The target was the ferredoxin subunit of a non-heme iron oxygenase from Acuticoccus, and the sequence used may be one domain of it.

Target sequence: MSGTEETTNWVVAASISDIDALEEGMALSVELGGTAIALCPFEGEVYAINDVCSHGAALLSEGYLDGCFIECPLHQGLFDVRDGSPQSAPVTAPVASYRVKVEDGKVLVALPS

Starting antibody Fv, heavy and light chains: VH: EVQLVESGGGLIQPGGSLRLSCVVSGFTFGIRAMSWIRQAPGKGLEWVSVIALTGSTRYADSVKGRFTISRDSSQNTLYLQMNSLRAEDTAVYYCARNEPYGLAWGQGTLVTVSS VL: DIQMTQSPSPLSASVGDRVTITCQASQDIRNLLNWYQQKPGKAPKLLIHDADNLEAGVPSRFSGSGSGTDFTFTISSLQPEDIATYYCQQMYKYPGTFGGGTKVEIK

Backbone model:
């Protein structure tokens, strides 16, 4: 049984001041352990999704964040940043979503180990 | 309907500079991702640069360090600053706006780089 | 960057002929390939998006097929007004690169 336990790896992704410095409609792009992640502020929370669109290979952090919906800059498909779910054509598949916590002014993201 | 009108093309000597403009009209929302695409005389289409709504930019290797894409959202205008121009930059330059399934194109402006 | 290899170039055919143009991507682009028609002195016009979806108002003699790396554009019966250069473009990732073009002429 030892060695089969799920390992959660909380990684510091940004400071909360980095999030607060974002202009309206922007997400923050970070790379954590080789994974591109978009940090998306909405209603006082920070959400984390995979930065690579599920439809093409464009980066969602380069698109427009309107409320909880981020628009892919290449084909304008929408994703809900809270869970990575597709919201509009042409996207049909979700992007990965990650747990987030804020501690001591730091934004931490849970990555699989 | 979206309309895109390019201007600023002309004849310039190698090593010179030009700034292209593209005025966008006919829609009720802000500028989305915008691109410059060029076509040398008798040749195919070549992507040059893109600017995302966020301001993030990308360039073709052939123009990196010489060309700068920018925009002024208050004037609905896209720019391409072209420095250190070379003969191979001679082309019709189109601006284009990304749409869900393709591009909306302007009519193009001719840049000729010749001694 | 994703290279797009388009053939043939150029192409001559008679009115009524079936015309076939192919486009090959240097990597898998799913179905995210568009076809454009460009007439002299004009900007390109989108005919087909996502490999096989005809744009509104485009005649049904135009069609597309393919996925992955190999794509085909077909004019089932060439008409005089179809004289143009045709381009494929991948819209899978930036930069959205184009094929070299196929100039279609009437013999």

The site was made mostly of loops. The heavy chain faced target Glu62, Tyr64, Glu71, Gln76 and Pro90, while the light chain met the stretches from Ser54 to Ala57 and Pro73 to His75. Numbering is sequential along each chain, and binder residues are marked heavy or light.

Every structure and binding verdict here came from computation, and none was measured. Each variant was compared with its parent, the best design up to that point.

## Variant 1: heavy 101, light 32

The variant with heavy p.Tyr101Asn and light p.Leu32Trp was predicted to bind far worse, and the parent was kept. Heavy Tyr101 had rested on target Pro90, and light Leu32 on target His55. The variant could not be placed reliably on the target. Losing an aromatic ring against proline or crowding the histidine could each have been responsible.

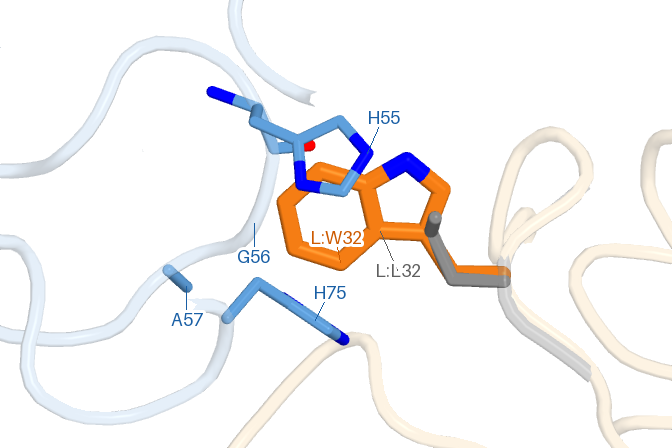
Light p.Leu32Trp laid onto the parent's pose near target His55 and His75, with the old side chain gray, the new one orange and target residues blue. Only one of the repeated predictions is pictured each time, with dashes for its possible hydrogen bonds; some don't hold up in repeat predictions, and the text doesn't count them.

## Variant 2: heavy 100, light 30 and 94

The binder was altered by heavy p.Pro100Arg, light p.Arg30Ser and light p.Tyr94Leu. Its predicted grip stayed about the same, so the parent remained. Heavy residue 100 traded target Gln76 for Pro90. Light Ser30 lacked the arginine's hydrogen bonds to the backbone of target Ser54 and His55. Light Leu94 still touched target Leu74 but had no hydroxyl for the Pro73 backbone, and heavy Asn98 lost its bond to the Leu74 backbone. These bonds were either dispensable or offset by other changes.

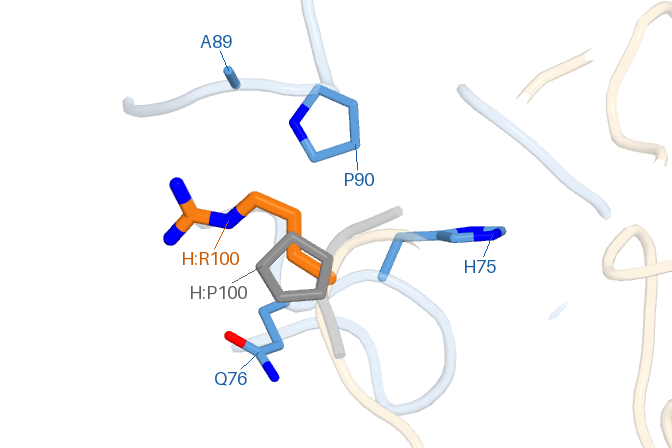
Heavy p.Pro100Arg near target Gln76 and Pro90.

## Variant 3: heavy 33 and 54

Predicted binding with heavy p.Ala33Met and p.Thr54Ser improved, and this variant became the parent. Heavy Ala33 had only grazed target Pro73, whereas the longer, flexible methionine packed against it. Heavy Ser54 lay against target Glu62, as the threonine had. Light Tyr94 also exchanged its hydrogen bond to the target Pro73 backbone for one to Glu62, and gained contact with Ala58. Fuller nonpolar packing is a plausible explanation, although neither mutation was tested alone.

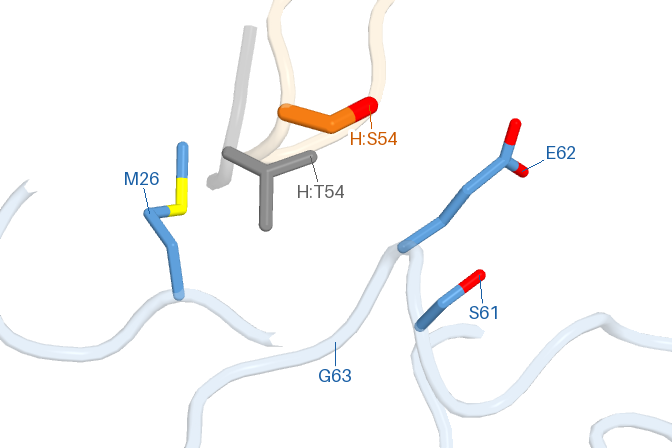
Heavy p.Thr54Ser beside target Ser61, Glu62 and Gly63.

## Variant 4: heavy 32, light 92

Binding by the variant with heavy p.Arg32Lys and light p.Tyr92Phe was predicted to trail far behind the parent's, and both mutations were dropped. Heavy Arg32 had formed a salt bridge with target Glu71 and leaned on Gln76; lysine merely brushed Gln76. Light Tyr92 had covered target Gly56 and Ala57, with a backbone hydrogen bond to Ala57; phenylalanine only grazed Leu59. The pose shifted, and light Tyr94 left target Leu74. Even conservative substitutions could evidently unsettle this interface when paired.

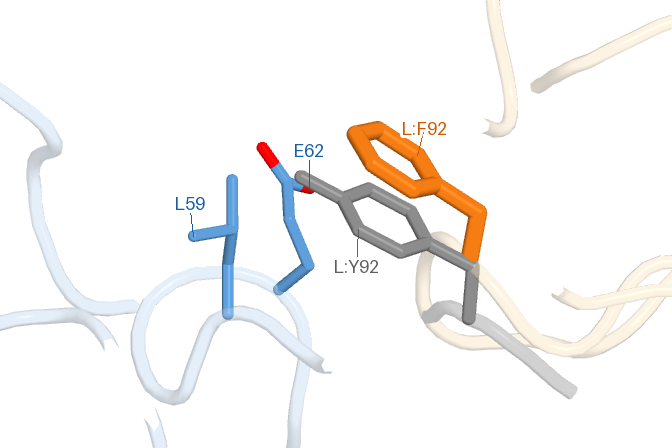
Light p.Tyr92Phe near target Leu59 and Glu62, with the parent laid onto the new pose.

## Variant 5: light 92

On a computed reading, light p.Tyr92Lys seemed to hurt binding, so the parent stood. The packing on target Gly56 and Ala57 and the backbone bond to Ala57 gave way to a salt bridge with Glu62 in a different pose. A broad ring probably suited those small residues better than a flexible, charged chain did.

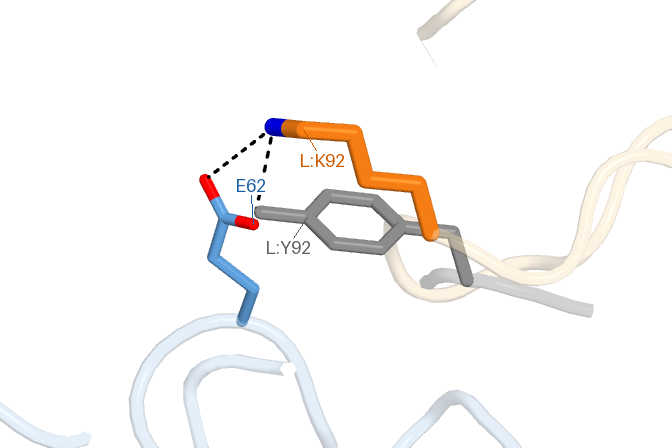
Light p.Tyr92Lys and target Glu62, with the parent laid onto the new pose.

## Variant 6: heavy 53

For heavy p.Leu53Phe, predicted binding was up, and the mutation was carried forward. Leucine had packed on target Tyr64, while phenylalanine also reached Gly25, Met26 and Gly63. Next door, heavy Ser54 gained a backbone hydrogen bond with target Glu62. Glycines leave the backbone exposed, so a flat ring could probably lie close here and bury more surface.

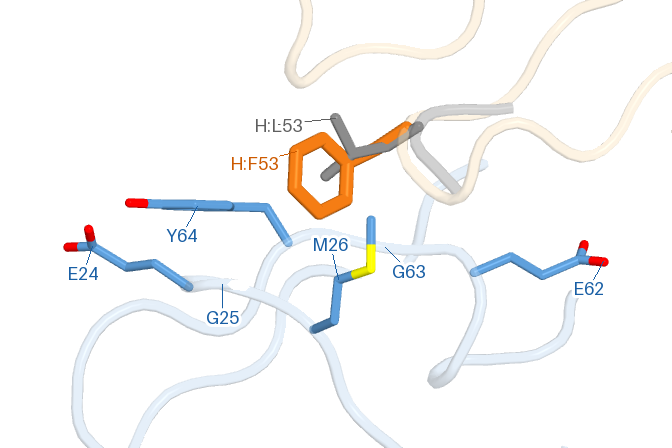
Heavy p.Leu53Phe among target Gly25, Met26, Gly63 and Tyr64.

## Variant 7: heavy 56 and 98, light 94

The variant with heavy p.Ser56Asn, heavy p.Asn98Lys and light p.Tyr94Arg was expected to bind far worse and was discarded. In the parent, heavy Ser56 and light Tyr94 had hydrogen-bonded to target Glu62, and heavy Asn98 to the Leu74 backbone. No dependable pose emerged for the variant. The longer replacements may have disturbed those bonds, but the cost could not be assigned to any one mutation.

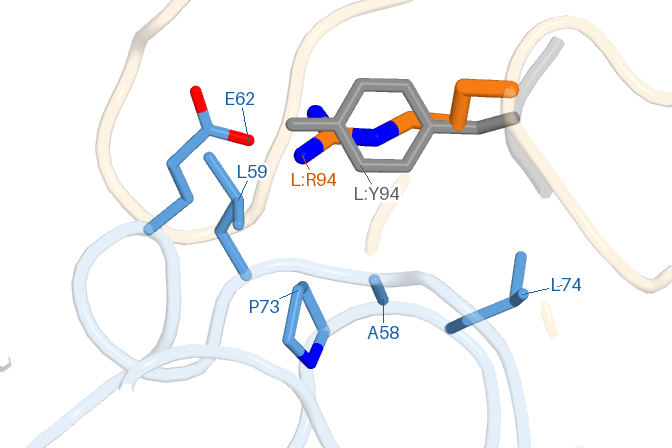
Light p.Tyr94Arg laid onto the parent's pose near target Ala58, Glu62 and Leu74.

## Variant 8: light 30

The binder was altered by light p.Arg30Leu. Its modelled grip was essentially unchanged, and the parent was retained. Leucine could not make the arginine's hydrogen bonds to the backbone of target Ser54 and His55, and only skimmed His55. Together with variant 2, this suggested that those bonds contributed little.

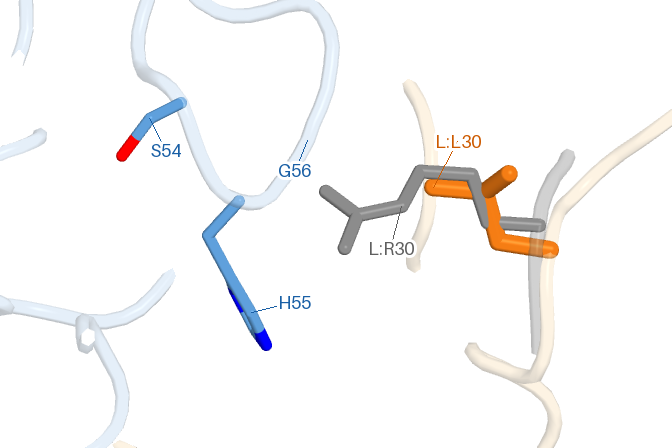
Light p.Arg30Leu near target Ser54, His55 and Gly56.

## Variant 9: light 92

Predicted binding with light p.Tyr92Lys, now on the parent carrying heavy Phe53, worsened sharply, and the mutation was rejected. Once more the contacts with target Gly56 and Ala57 were replaced by a salt bridge to Glu62 in another pose. In neither background did the new charge pair appear to repay the loss of the tyrosine.

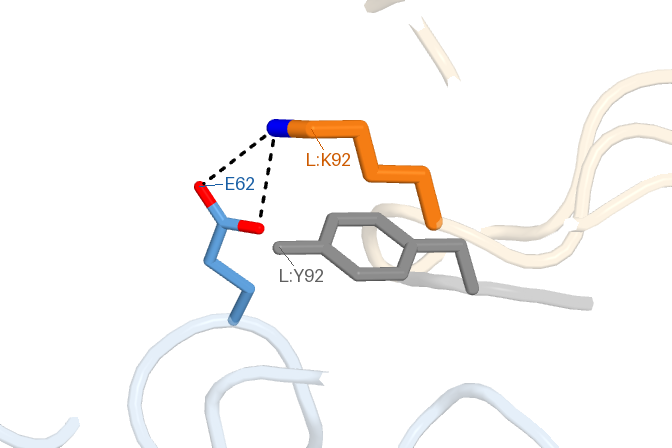
Light p.Tyr92Lys beside target Glu62, with the parent laid onto the new pose.

## Variant 10: heavy 53 and 54

Computed binding by the variant with heavy p.Phe53Ile and p.Ser54Asp fell far short of the parent's, so neither mutation was kept. Isoleucine held target Gly63 and Tyr64 and reached Pro73, but gave up Gly25 and Met26. Aspartate lost the serine's backbone bond and put a negative charge beside target Glu62. Heavy Ile31 also lost contact with target Tyr64. Charge repulsion and altered packing may both have contributed.

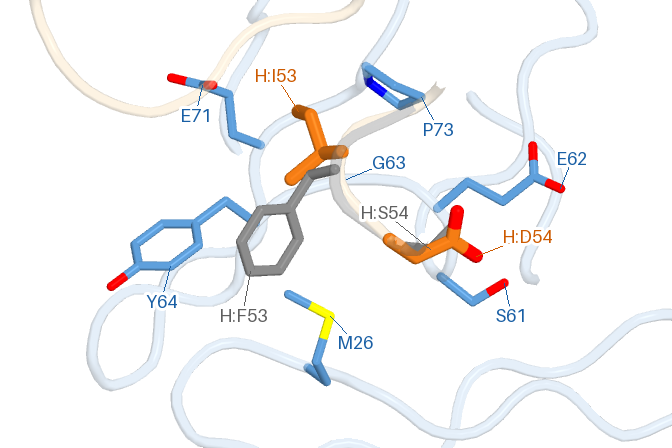
Heavy p.Phe53Ile and p.Ser54Asp near target Met26, Glu62, Tyr64 and Pro73.

## Variant 11: heavy 53, light 94

In the prediction, heavy p.Phe53Ser with light p.Tyr94Val seemed to hurt binding, and the parent stayed. Serine kept target Gly63 and Tyr64 and made a backbone bond with Glu62, but missed Gly25 and Met26. Valine touched target Leu74 in place of the tyrosine's Ala58 contact and Glu62 hydrogen bond. Heavy Ala52 gained packing on target Glu62 and heavy Arg58 a salt bridge to it, which apparently did not make up for the losses.

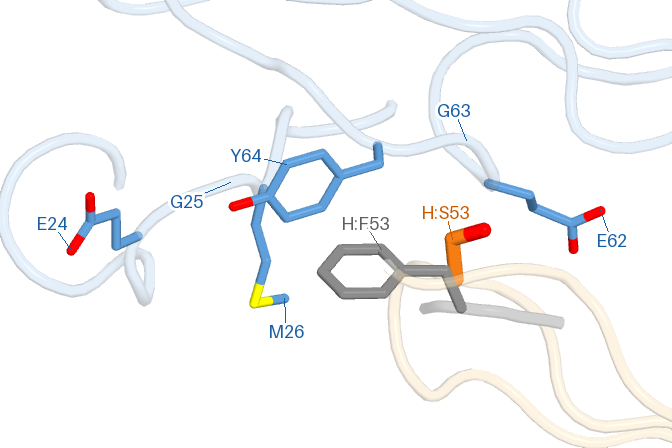
Heavy p.Phe53Ser near target Gly25, Met26, Glu62 and Tyr64.

## Variant 12: heavy 52, light 92

For heavy p.Ala52Arg with light p.Tyr92Phe, predicted binding was steeply down, and the pair was set aside. Heavy Ala52 had sat just within reach of target Glu62, and light Tyr92 on Gly56 and Ala57. The variant had no trustworthy pose. Arginine may have been too bulky despite its complementary charge. Light Phe92 had also featured in variant 4, but without a test of it alone, the role of the missing hydroxyl remained uncertain.

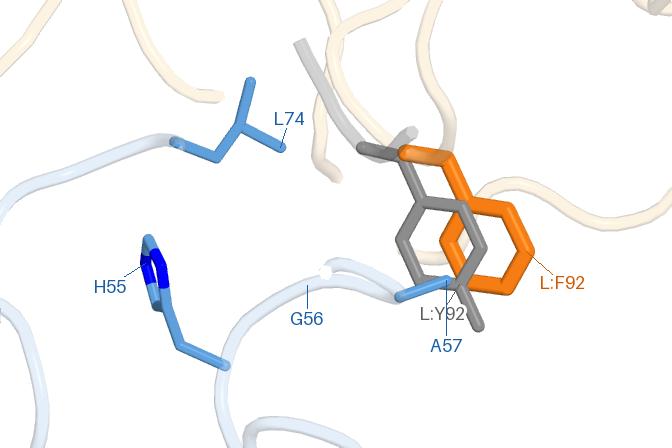
Light p.Tyr92Phe laid onto the parent's pose near target His55, Gly56 and Ala57.

## Variant 13: heavy 58, light 93 and 94

The variant with heavy p.Arg58Tyr, light p.Lys93Arg and light p.Tyr94His was predicted to bind better and became the parent. Heavy Arg58 had made no consistent contact, whereas tyrosine both packed on target Glu62 and hydrogen-bonded to it. Light Arg93 touched target Ala57, as lysine had. Light His94 gave up target Ala58 but preserved a hydrogen bond to Glu62. Surrounding the carboxylate with donors from both chains may have helped, though the credit belonged to the set.

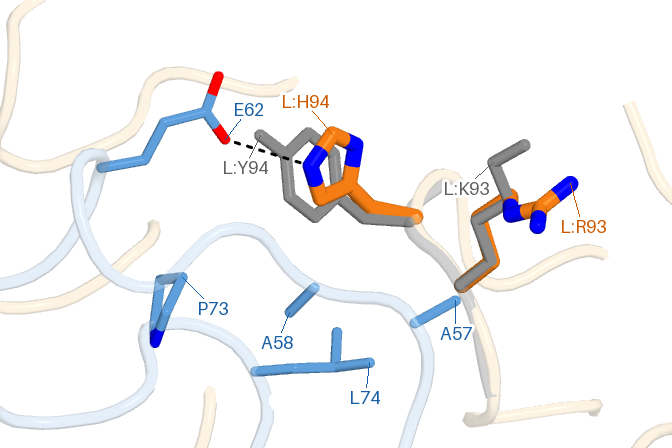
Light p.Tyr94His and p.Lys93Arg near target Ala57, Ala58 and Glu62.

## Variant 14: heavy 31 and 54, light 30

The binder was altered by heavy p.Ile31Tyr, heavy p.Ser54Asp and light p.Arg30Lys. Its predicted grip loosened greatly, and the parent was kept. The pose shifted, taking heavy residue 31 from target Tyr64 to Val102, and light residue 30 from Ser54 and His55 to a salt bridge with Asp66. Heavy Ser56 lost its bond to target Glu62. Heavy Asp54 also left Glu62, only to land near another target acid, Asp20. As in variant 10, aspartate looked poorly matched to this acidic surface.

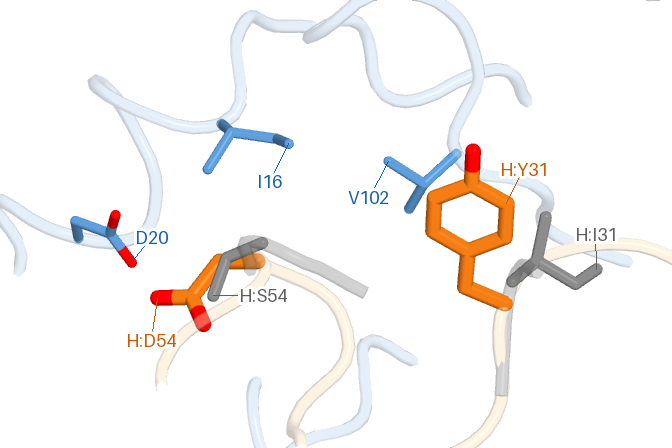
Heavy p.Ser54Asp and p.Ile31Tyr near target Asp20 and Val102, with the parent laid onto the new pose.

## Variant 15: heavy 33

Modelled binding with heavy p.Met33Trp worsened greatly, so methionine stayed. Tryptophan kept the contact with target Pro73 and added one with Glu62, but heavy Phe53 and Ser54 both lost their backbone hydrogen bonds to Glu62. The large double ring probably wedged that heavy-chain loop away from the target.

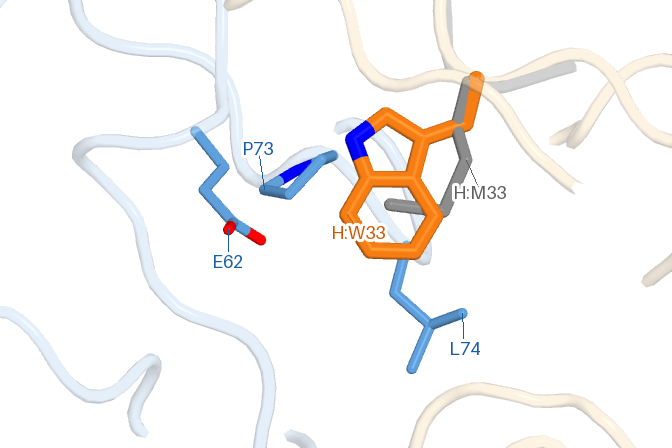
Heavy p.Met33Trp near target Glu62, Pro73 and Leu74.

## Variant 16: heavy 32 and 33

Predicted binding by the variant with heavy p.Arg32Thr and p.Met33Phe resembled that of the parent, which was retained. Threonine gave up the salt bridge to target Glu71 and the packing on Gln76, but hydrogen-bonded to the Pro73 backbone. Phenylalanine packed on target Pro73 and Leu74 and made a backbone bond with Pro73. A single ring therefore seemed to fit here, and the new contacts may have offset the lost salt bridge.

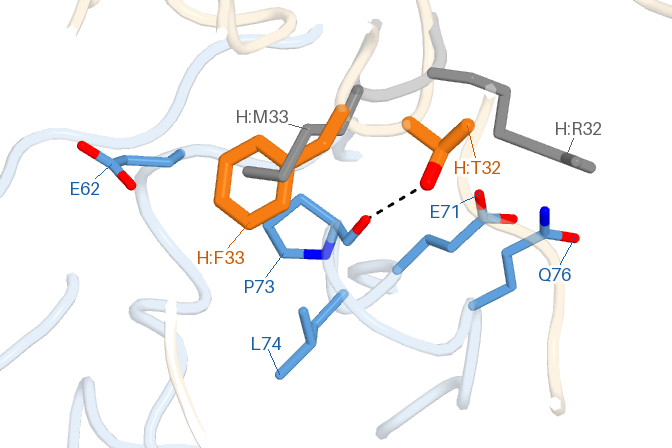
Heavy p.Met33Phe and p.Arg32Thr near target Glu71, Pro73, Leu74 and Gln76.

## Variant 17: heavy 32 and 58

By computation, heavy p.Arg32Val with p.Tyr58Phe seemed to hurt binding severely, and neither was adopted. The mutations removed the charge that had paired with target Glu71 and the hydroxyl that had bonded to Glu62. No reliable pose was found. Unlike threonine, valine offered no substitute side-chain hydrogen bond, though either mutation might have caused the decline.

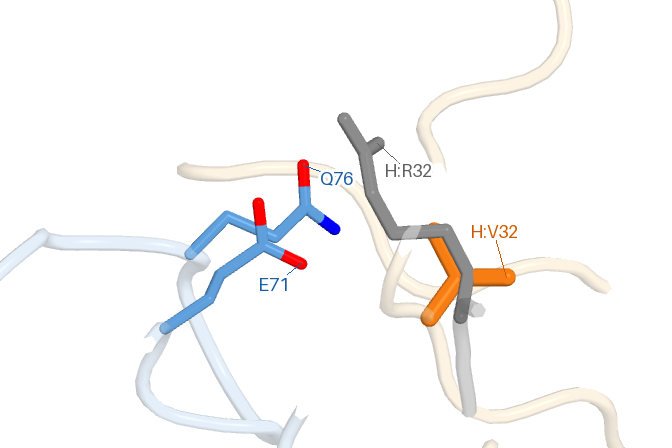
Heavy p.Arg32Val laid onto the parent's pose near target Glu71 and Gln76.

## Variant 18: heavy 52 and 101, light 32

For heavy p.Ala52Pro, heavy p.Tyr101Phe and light p.Leu32Ala, predicted binding was far down, and the parent stood. Proline pressed more closely on target Glu62 than alanine had, while heavy Ser56 lost its hydrogen bond there. Heavy Phe101 no longer held target Pro90, and light Ala32 fell short of His55. With losses in several places, no single cause could be identified.

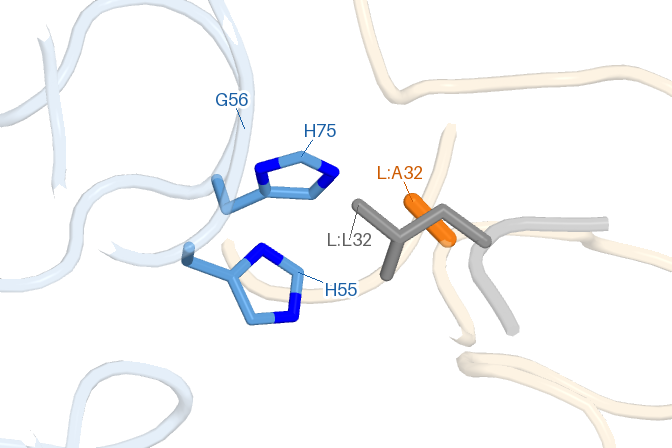
Light p.Leu32Ala near target His55, Gly56 and His75.

## The resulting design

Variant 13 was the best overall. It carried heavy p.Ala33Met, p.Leu53Phe, p.Thr54Ser and p.Arg58Tyr, with light p.Lys93Arg and p.Tyr94His. It was predicted to bind far better than the starting Fv, with moderate confidence in the modelled interface.

Final sequence: VH: EVQLVESGGGLIQPGGSLRLSCVVSGFTFGIRMMSWIRQAPGKGLEWVSVIAFSGSTYYADSVKGRFTISRDSSQNTLYLQMNSLRAEDTAVYYCARNEPYGLAWGQGTLVTVSS VL: DIQMTQSPSPLSASVGDRVTITCQASQDIRNLLNWYQQKPGKAPKLLIHDADNLEAGVPSRFSGSGSGTDFTFTISSLQPEDIATYYCQQMYRHPGTFGGGTKVEIK

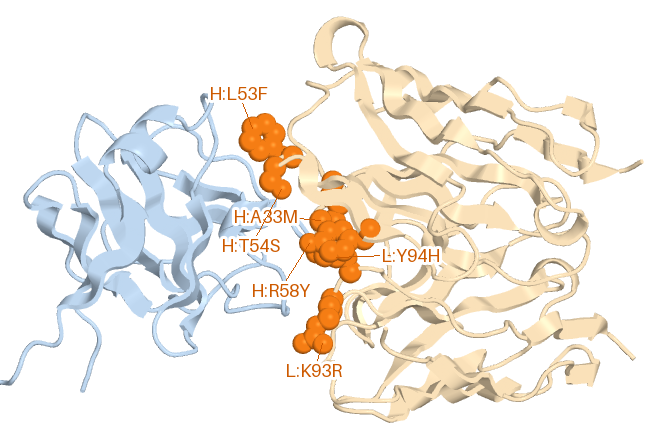
The final complex, with the target pale blue, the binder pale orange and side chains that differ from the start as orange spheres.

The predictions favored a binder built around target Glu62, with side-chain hydrogen bonds from heavy Ser56, heavy Tyr58 and light His94, and backbone bonds from heavy residues 53 and 54. The clearest single preferences were phenylalanine at heavy 53, spanning target Gly25, Met26, Gly63 and Tyr64, and tyrosine over lysine at light 92, against target Gly56 and Ala57.

Heavy 33 suited a moderately large nonpolar side chain on target Pro73: methionine, or phenylalanine alongside heavy Thr32. Otherwise, arginine at heavy 32 was favored for its salt bridge to target Glu71. Heavy Ala52, heavy Tyr101 and light Leu32 looked best left alone, although they were changed only in combinations. Light 30 tolerated serine or leucine.

The predictions argued against tryptophan at heavy 33, against lysine at light 92 despite the salt bridge it made, and, from combined mutations only, against a negative charge at heavy 54 beside target Glu62.